# Mutating a helical minibinder against a Petrotogaceae aldehyde dehydrogenase family protein

The binder covers a surface built from helices and adjoining loops on an aldehyde dehydrogenase family protein from Petrotogaceae. Aliphatic and aromatic side chains form a hydrophobic patch there, with a run of charged loop residues on one side and a polar helical face on the other. The target sequence may represent just one domain of the protein.

Target sequence: MKSFMKYYNEIKSLYQNQLDLTKKLGEIPNVFSRNVSKLLEMIYGEDKIDSKVISGYIEFVPDQEPYFRLKQQLIDFLGEDWENSDLSSIIGKMAKTAYNRYKRIMDDHDRTETFRLS

Starting binder, 91 residues: SLEEEVDALAERARRATPGQYQRVLERRKDLLERADVAYDAILAEEAAAAGAEEGEEEREKRRREKEKTFALIVRLFQLGGTKHKLYEALQ

This is the structural model for those sequences.
Amino acid sequence: MKSFMKYYNEIKSLYQNQLDLTKKLGEIPNVFSRNVSKLLEMIYGEDKIDSKVISGYIEFVPDQEPYFRLKQQLIDFLGEDWENSDLSSIIGKMAKTAYNRYKRIMDDHDRTETFRLS
Amino acid sequence: SLEEEVDALAERARRATPGQYQRVLERRKDLLERADVAYDAILAEEAAAAGAEEGEEEREKRRREKEKTFALIVRLFQLGGTKHKLYEALQ
């Protein structure tokens, strides 16, 4: 079974830092999709995929585990690696990290609204 | 045809200057959206045909069309990637 963890390890700190800088829920989907598409570009090479195109096939889904969805076109492009590697687990980890930031912003907003109304 | 439009865009991308490149990217997005619609329609036909008894000719035709459409999507995924990054650095 192939592992792509070394590529994730290269971007993990930058990705977390970008999430930590977000202040609004609407910023998180783009941080997630941009970093997943950068990961895929690092894995396959700039000559095989363009991260600007690929980001449009990656969706952050905060309402439902595993918190992300890929369009079928991208799944089919990934081919056997999607089924026979840790790639889906890595992207799921990235989605969970984004979800944790999403939830923290949402919880802070709810706490503030509760104090304001009370 | 969509294939002819992708062929033409690939040639434009090869020749594009930095000033022309944004229009190449916009066209690529348009062609991908059209290819995605076609691909999604084929996937829906596959799902509808699952569990049904369809002829082998119809299944093979759909498979060939799916492969043709997918090949165009792959070409569009790869179109101008290295040059794209170079031109972003110039911005």

The binder's second helix lies along Val53, Tyr57, Gln72 and Gln73 of the target. Its third helix faces the target's Phe77 and the loop around Lys48, and its fourth reaches Glu41, Glu46 and Lys52. Both chains have a Phe77, so I specify which is meant each time.

All the structures and outcomes here are computed predictions, and none has been checked by experiment. Each round mutates the parent sequence, meaning the best binder so far, and is compared with it.

## Round 1: Gln78 to Asn

Gln78, on the binder's third helix, packs against Lys48 in the target loop. Asn keeps the amide but shortens the side chain by one methylene.

The variant is predicted to bind much more weakly, and the parent stays. No reliable bound structure emerges, so there are no new contacts to inspect. Perhaps the shorter amide sits poorly against the loop, and Asn is also less favorable in a helix.

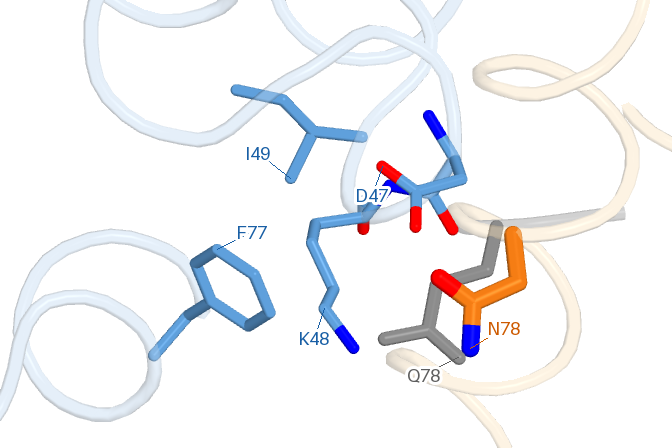
Gln78 to Asn, overlaid on the parent's pose near target Asp47, Lys48, Ile49 and Phe77, with the old side chain gray, the new one orange and target residues blue. Dashes in these pictures mark polar contacts in a single prediction; the text follows the consensus of the predictions, so the two can differ.

## Round 2: Lys66 to Arg and Glu88 to Gln

The binder's Lys66, on the third helix, only grazes target Asp76, while Glu88 on the fourth forms a salt bridge with target Lys52.

Predicted binding is far weaker, and neither mutation is kept. The model cannot place this binder with confidence. Neutralizing the partner of Lys52 is a plausible cause, but the bulkier Arg may contribute too.

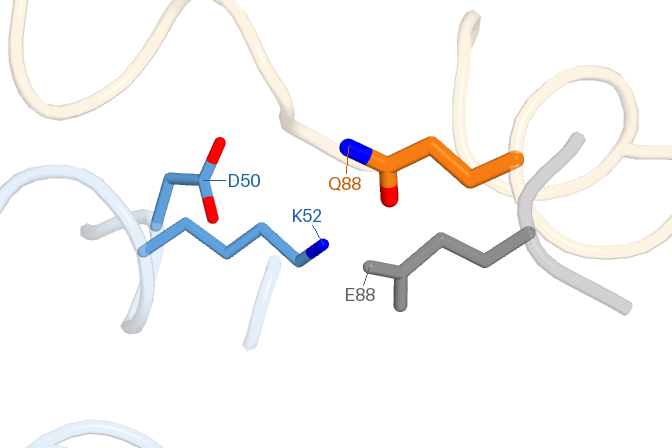
Glu88 to Gln, superposed on the parent's pose beside target Asp50 and Lys52.

## Round 3: Phe70 to Tyr

Phe70, on the binder's third helix, rests against Asp76 and Phe77 of the target. Tyr adds a hydroxyl to the tip of that ring.

This binder is predicted to bind much more weakly and is dropped. Its position on the target is uncertain. I suspect the hydroxyl either crowds the site or loses its water without finding a good hydrogen-bond partner.

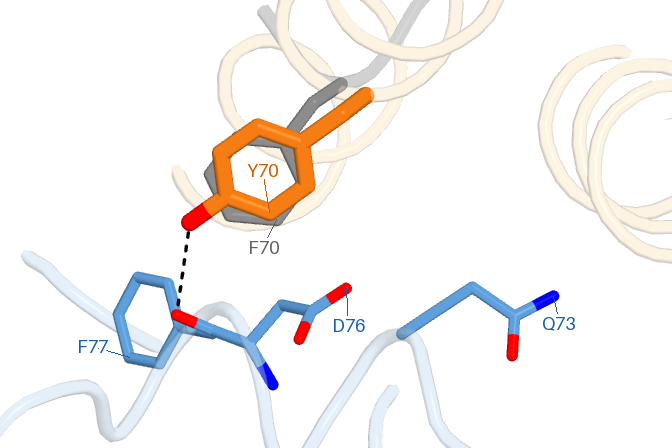
Phe70 to Tyr, with target Gln73, Asp76 and Phe77.

## Round 4: Lys29 to Ala and Asp40 to Glu

Both positions are on the binder's second helix. Lys29 has no persistent contact with the target, and Asp40 hydrogen-bonds to target Gln73.

The double mutant is predicted to bind more tightly and becomes the parent sequence. Glu40 keeps the bond to Gln73 and Ala29 stays clear of the target, while binder Lys85 loses its salt bridge with target Glu46. These contacts do not explain the gain. Glu may reach Gln73 more comfortably, and both new residues favor helices, but neither can be credited alone.

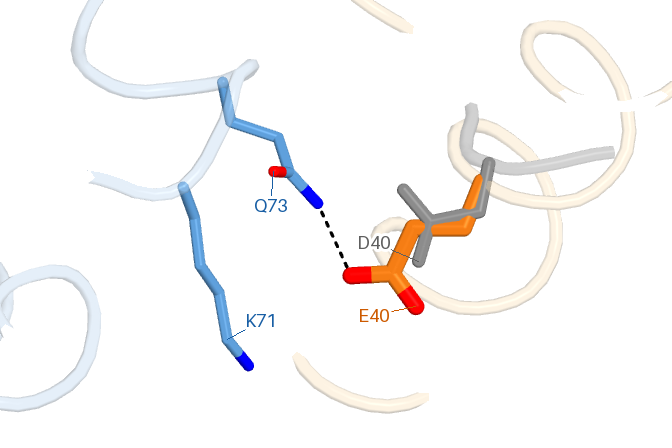
Asp40 to Glu, with target Lys71 and Gln73.

## Round 5: Glu40 to His and Gln78 to Tyr

In this parent, binder Glu40 bonds to target Gln73, and binder Gln78 both packs on target Lys48 and hydrogen-bonds to its backbone. Each flexible side chain is replaced by a ring.

The pair is predicted to bind far more weakly, so the parent is unchanged. No dependable complex is obtained. His may miss the bond that either acid makes at position 40, or Tyr may be too large to fit beside the loop.

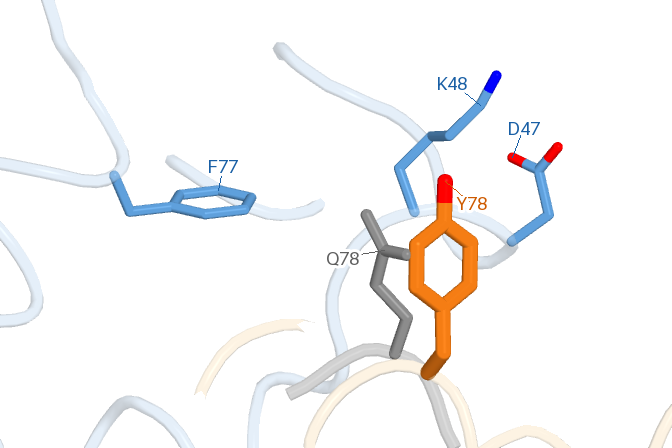
Gln78 to Tyr, laid onto the parent's pose near target Asp47, Lys48 and Phe77.

## Round 6: Tyr39 to Phe

Tyr39, on the binder's second helix, packs against target Gln73 and hydrogen-bonds to target Asp76. Phe removes only the hydroxyl.

Much weaker binding is predicted, and Tyr stays. The variant has no well-defined docking position. With the ring preserved, the likeliest explanation is the missing hydrogen bond, since a phenolic hydroxyl is a good donor to a carboxylate.

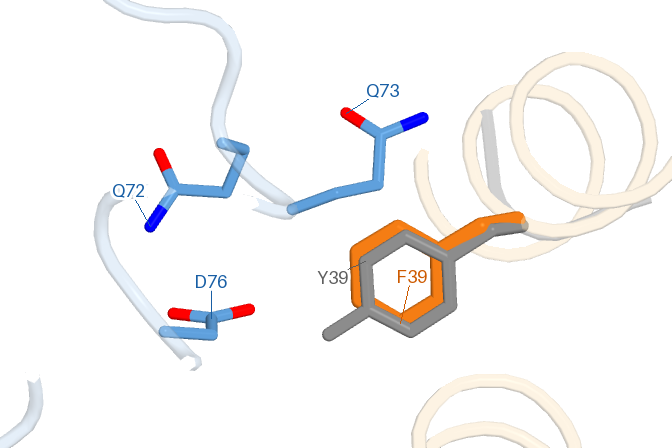
Tyr39 to Phe, overlaid on the parent's pose with target Gln72, Gln73 and Asp76.

## Round 7: Asp36 to Phe and Thr82 to Leu

Asp36, on the binder's second helix, hydrogen-bonds to target Tyr57 and Gln73 and also packs on Tyr57. Thr82, on the fourth helix, lightly brushes target Glu46 and Asp47.

This more hydrophobic variant is predicted to bind much more weakly and is set aside. Its placement is unreliable. Phe cannot accept the hydrogen bonds that Asp does, and Leu would face an acidic loop, so either could be responsible.

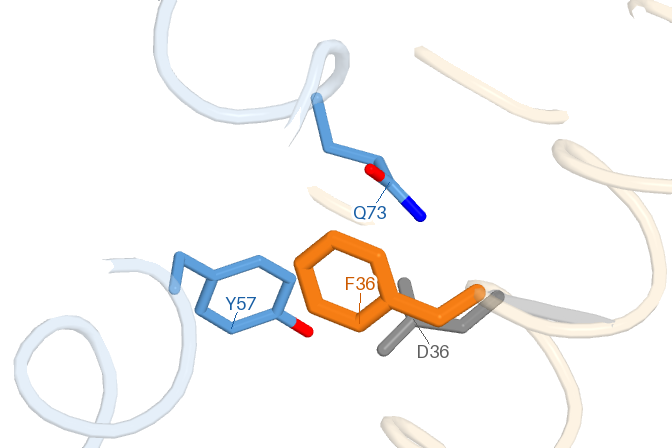
Asp36 to Phe, superposed on the parent's pose beside target Tyr57 and Gln73.

## Round 8: Tyr39 to Glu

Here the binder's Tyr39, with its ring on target Gln73 and its hydroxyl on target Asp76, gives way to an acid.

The prediction is for far weaker binding, and the parent stands. Again the model finds no convincing complex. Glu gives up the ring and would bring a negative charge toward Asp76. Like Phe, it normally cannot donate a hydrogen bond, which suggests that this position needs a donor.

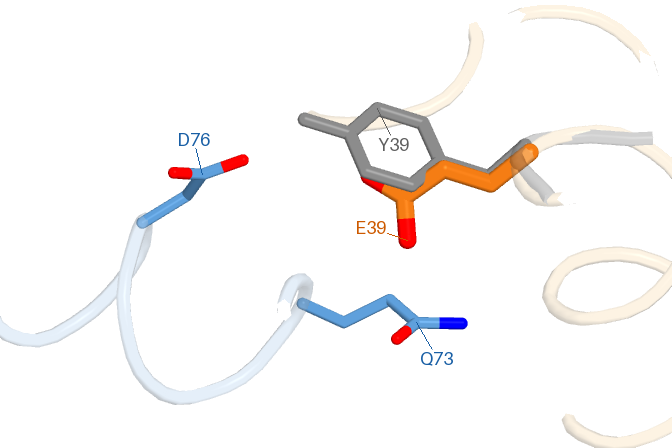
Tyr39 to Glu, laid onto the parent's pose with target Gln73 and Asp76.

## Round 9: Phe70 to Tyr

The mutation from round 3 is now made in the parent carrying Ala29 and Glu40. Binder Phe70 still packs on the target's Asp76 and Phe77.

Once more the variant is predicted to bind much more weakly and is discarded, with no trustworthy pose. The same result in both backgrounds strengthens the inference that the hydroxyl is unwelcome here.

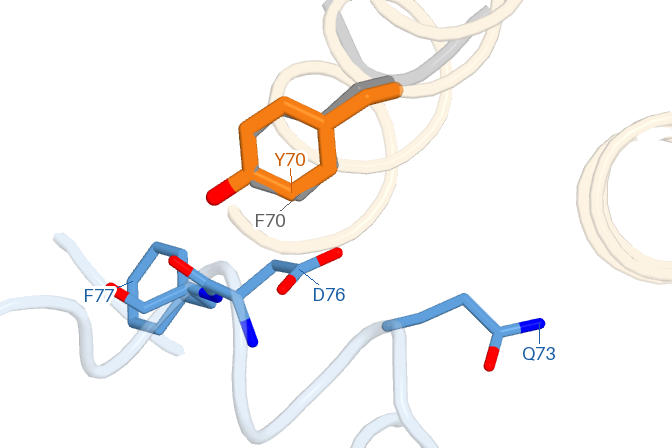
Phe70 to Tyr, shown beside target Gln73, Asp76 and Phe77.

## Round 10: Tyr39 to Phe and His84 to Trp

Binder Tyr39 contacts target Gln73 and Asp76 as before. His84, on the binder's fourth helix, packs against target Lys52 and hydrogen-bonds to it in this parent.

Together the mutations are predicted to weaken binding greatly, and both are left behind. The binding arrangement is unresolved. Phe39 alone already gives a large predicted loss, so we learn little about Trp84.

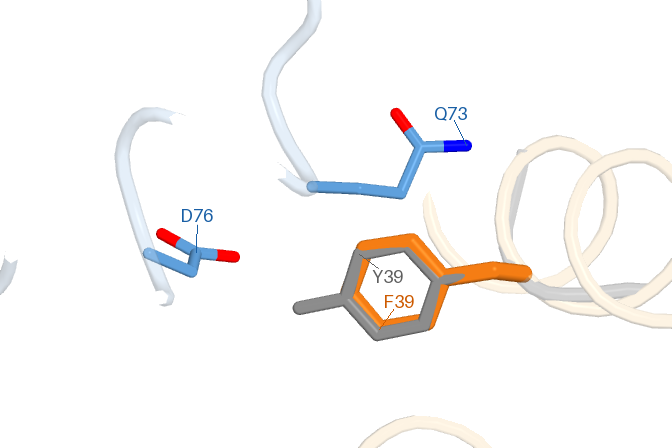
Tyr39 to Phe, overlaid on the parent's pose near target Gln73 and Asp76.

## Round 11: Gln78 to Ser

Binder Gln78 lies against target Lys48 and bonds to its backbone. Ser offers a small hydroxyl in place of the long amide.

The variant is predicted to bind more tightly and takes over as the parent sequence. Ser78 still packs on Lys48, but its hydrogen bond goes to the backbone of target Asp47. The binder's Phe77 also gains packing against target Ile49.

The small side chain may let the loop settle closer. Shortening cannot be the whole explanation, given the result with Asn, so the position of the hydroxyl probably matters as well.

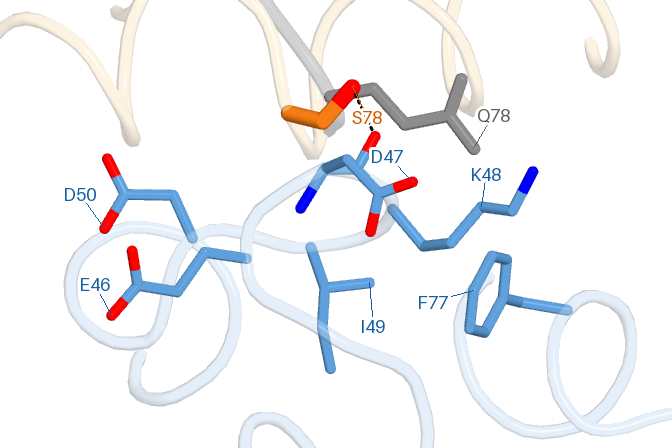
Gln78 to Ser, with the target loop from Glu46 to Asp50 and target Phe77.

## Round 12: Phe70 to Met

The ring of binder Phe70, lying on the target's Asp76 and Phe77, is exchanged for a flexible thioether chain.

Predicted binding is about the same, and the parent keeps Phe. Met70 packs on the same target residues. Taken with the Tyr results, this suggests that the site needs nonpolar bulk but does not require an aromatic ring.

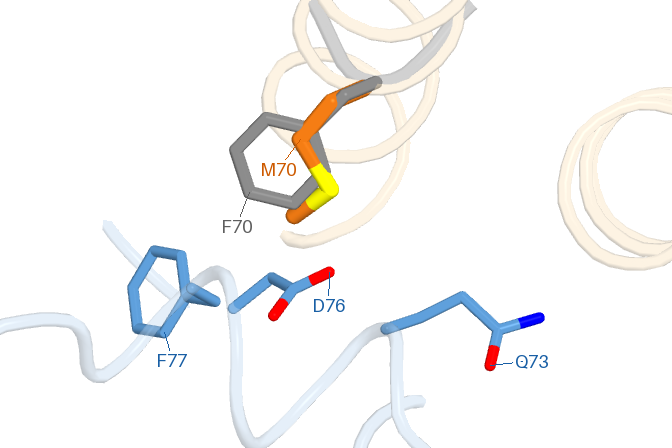
Phe70 to Met, with target Gln73, Asp76 and Phe77.

## Round 13: Arg14 to Lys

Arg14 sits on the binder's first helix and makes no lasting contact with the target.

The variant is predicted to bind about as tightly as the parent, which is retained. Lys14 does not engage the target either, and preserving the charge away from the interface presumably disturbs little.

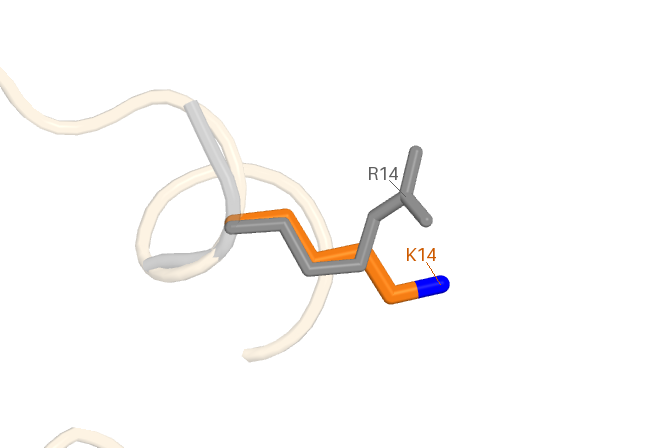
Arg14 to Lys, with no target residue near enough to draw.

## Round 14: Glu3 to Arg and Leu25 to Phe

Glu3 is on the binder's first helix and Leu25 on its second. Neither touches the target consistently.

The combination is predicted to bind more tightly and becomes the parent sequence. Arg3 remains off the interface, and Phe25 just brushes target Asp50, which hardly accounts for the gain. The charge reversal might suit the acidic groups on the target, or Phe might improve the binder's own packing, but the two effects cannot be separated.

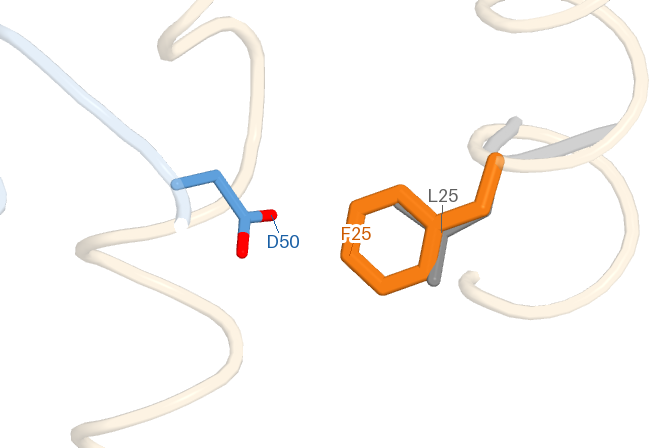
Leu25 to Phe, beside target Asp50.

## Round 15: Asp36 to Ser and Phe77 to Ile

Binder Asp36 bonds to target Tyr57 and Gln73. The binder's Phe77, on the third helix, packs into the patch formed by the target's Val53, Ile54, Tyr57 and Phe77, and its backbone hydrogen-bonds to that of target Asp50.

This variant is predicted to bind far more weakly and is not carried forward. No credible docked structure results. The smaller, branched Ile probably fills the patch poorly, and Ser may fall short of Asp36's partners. Either could be enough.

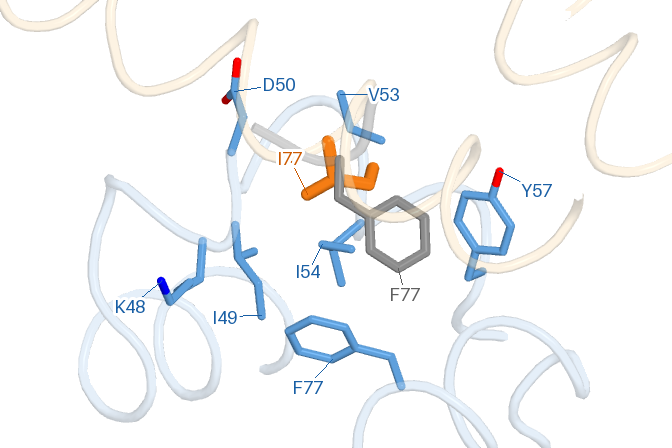
Binder Phe77 to Ile, laid onto the parent's pose among target residues including Val53, Ile54, Tyr57 and Phe77.

## Round 16: Glu65 to Trp and Lys85 to Gln

Glu65, on the binder's third helix, has no regular target contact. Lys85, on the fourth, forms a salt bridge with target Glu41 and packs on target Glu46.

The mutant is predicted to bind much more weakly, leaving the parent in place. A complex is still modelled, but neither Trp65 nor Gln85 holds a contact in it. Binder Lys83 now pairs with Glu41 and packs on target Asp50, while binder Leu32 moves from target Val53 to Tyr57. Losing the charge at position 85 may let the binder slip, although an effect of Trp65 cannot be excluded.

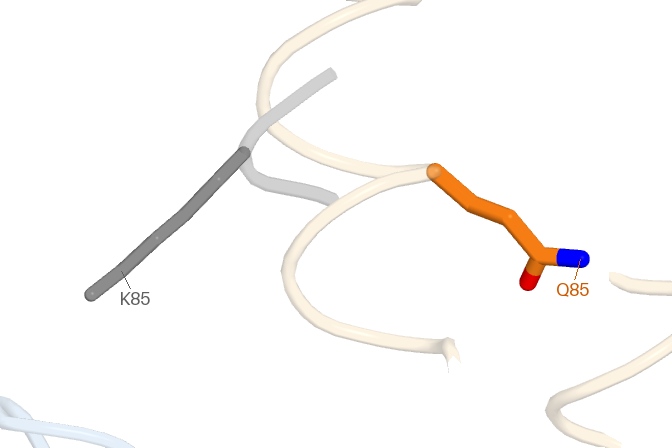
Lys85 to Gln, with the parent binder laid onto the new pose and no target residue close enough to show.

## Round 17: Leu43 to Met and Phe70 to His

Leu43, on the binder's second helix, packs on target Gln72, and binder Phe70 lies against the target's Asp76 and Phe77.

Binding is predicted to be far weaker, and the parent is kept. The model settles on no clear pose. A polar His ring would fit the pattern at position 70, where Met is tolerated and Tyr is not, but Met43 is never tested alone.

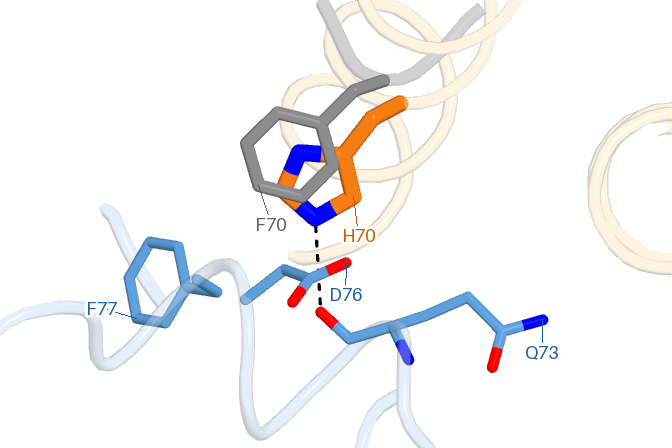
Phe70 to His, with target Gln73, Asp76 and Phe77.

## The resulting binder

The best design is the one from round 14. It carries Glu3 to Arg, Leu25 to Phe, Lys29 to Ala, Asp40 to Glu and Gln78 to Ser. It is predicted to bind much more tightly than the starting binder, and its interface is modelled with confidence.

Final sequence: SLREEVDALAERARRATPGQYQRVFERRADLLERADVAYEAILAEEAAAAGAEEGEEEREKRRREKEKTFALIVRLFSLGGTKHKLYEALQ

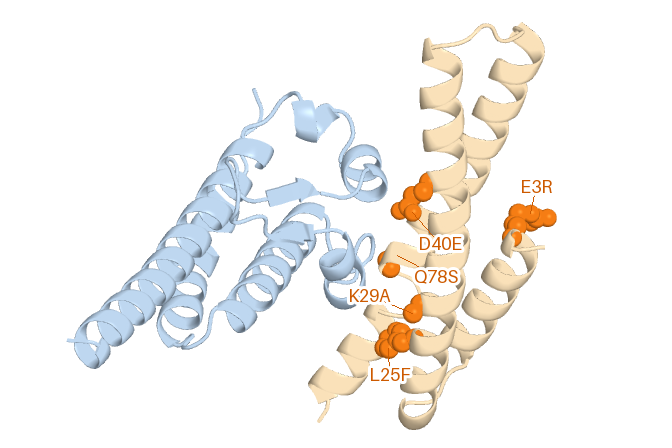
The whole final complex, with the target pale blue, the binder pale orange and the side chains that differ from the start as orange spheres.

## What this target wants from a binder

The predictions favor a nonpolar center. The binder's Phe77 covers the target's Val53, Ile54, Tyr57 and Phe77, supported by binder Leu32 on Val53 and binder Val74 on the target's Phe77. Binder position 70 takes Phe or Met.

Along the target's polar helical face, they favor well-matched hydrogen bonds: binder Tyr39 to Asp76, binder Asp36 to Tyr57 and Gln73, and an acid at binder position 40 to Gln73. Binder Leu43 and Ile73 add packing on Gln72 and Gln73, respectively.

At the target loop, Ser is the preferred residue among those tried at binder position 78. It bonds to the backbone of Asp47 and packs on Lys48 and Ile49, while binder Thr82 bonds to the backbone of Glu46. Binder Arg28 and Lys85 supply positive charges for target Asp50 and Glu41, respectively. The binder's early contacts with target Lys52 do not persist in the final model.

The clearest things to avoid, according to these predictions, are Phe or Glu at binder position 39, Tyr at 70 and Asn at 78. Replacing the binder's Asp36, Phe77, Lys85 or Glu88 also looks risky, though that evidence comes only from paired mutations.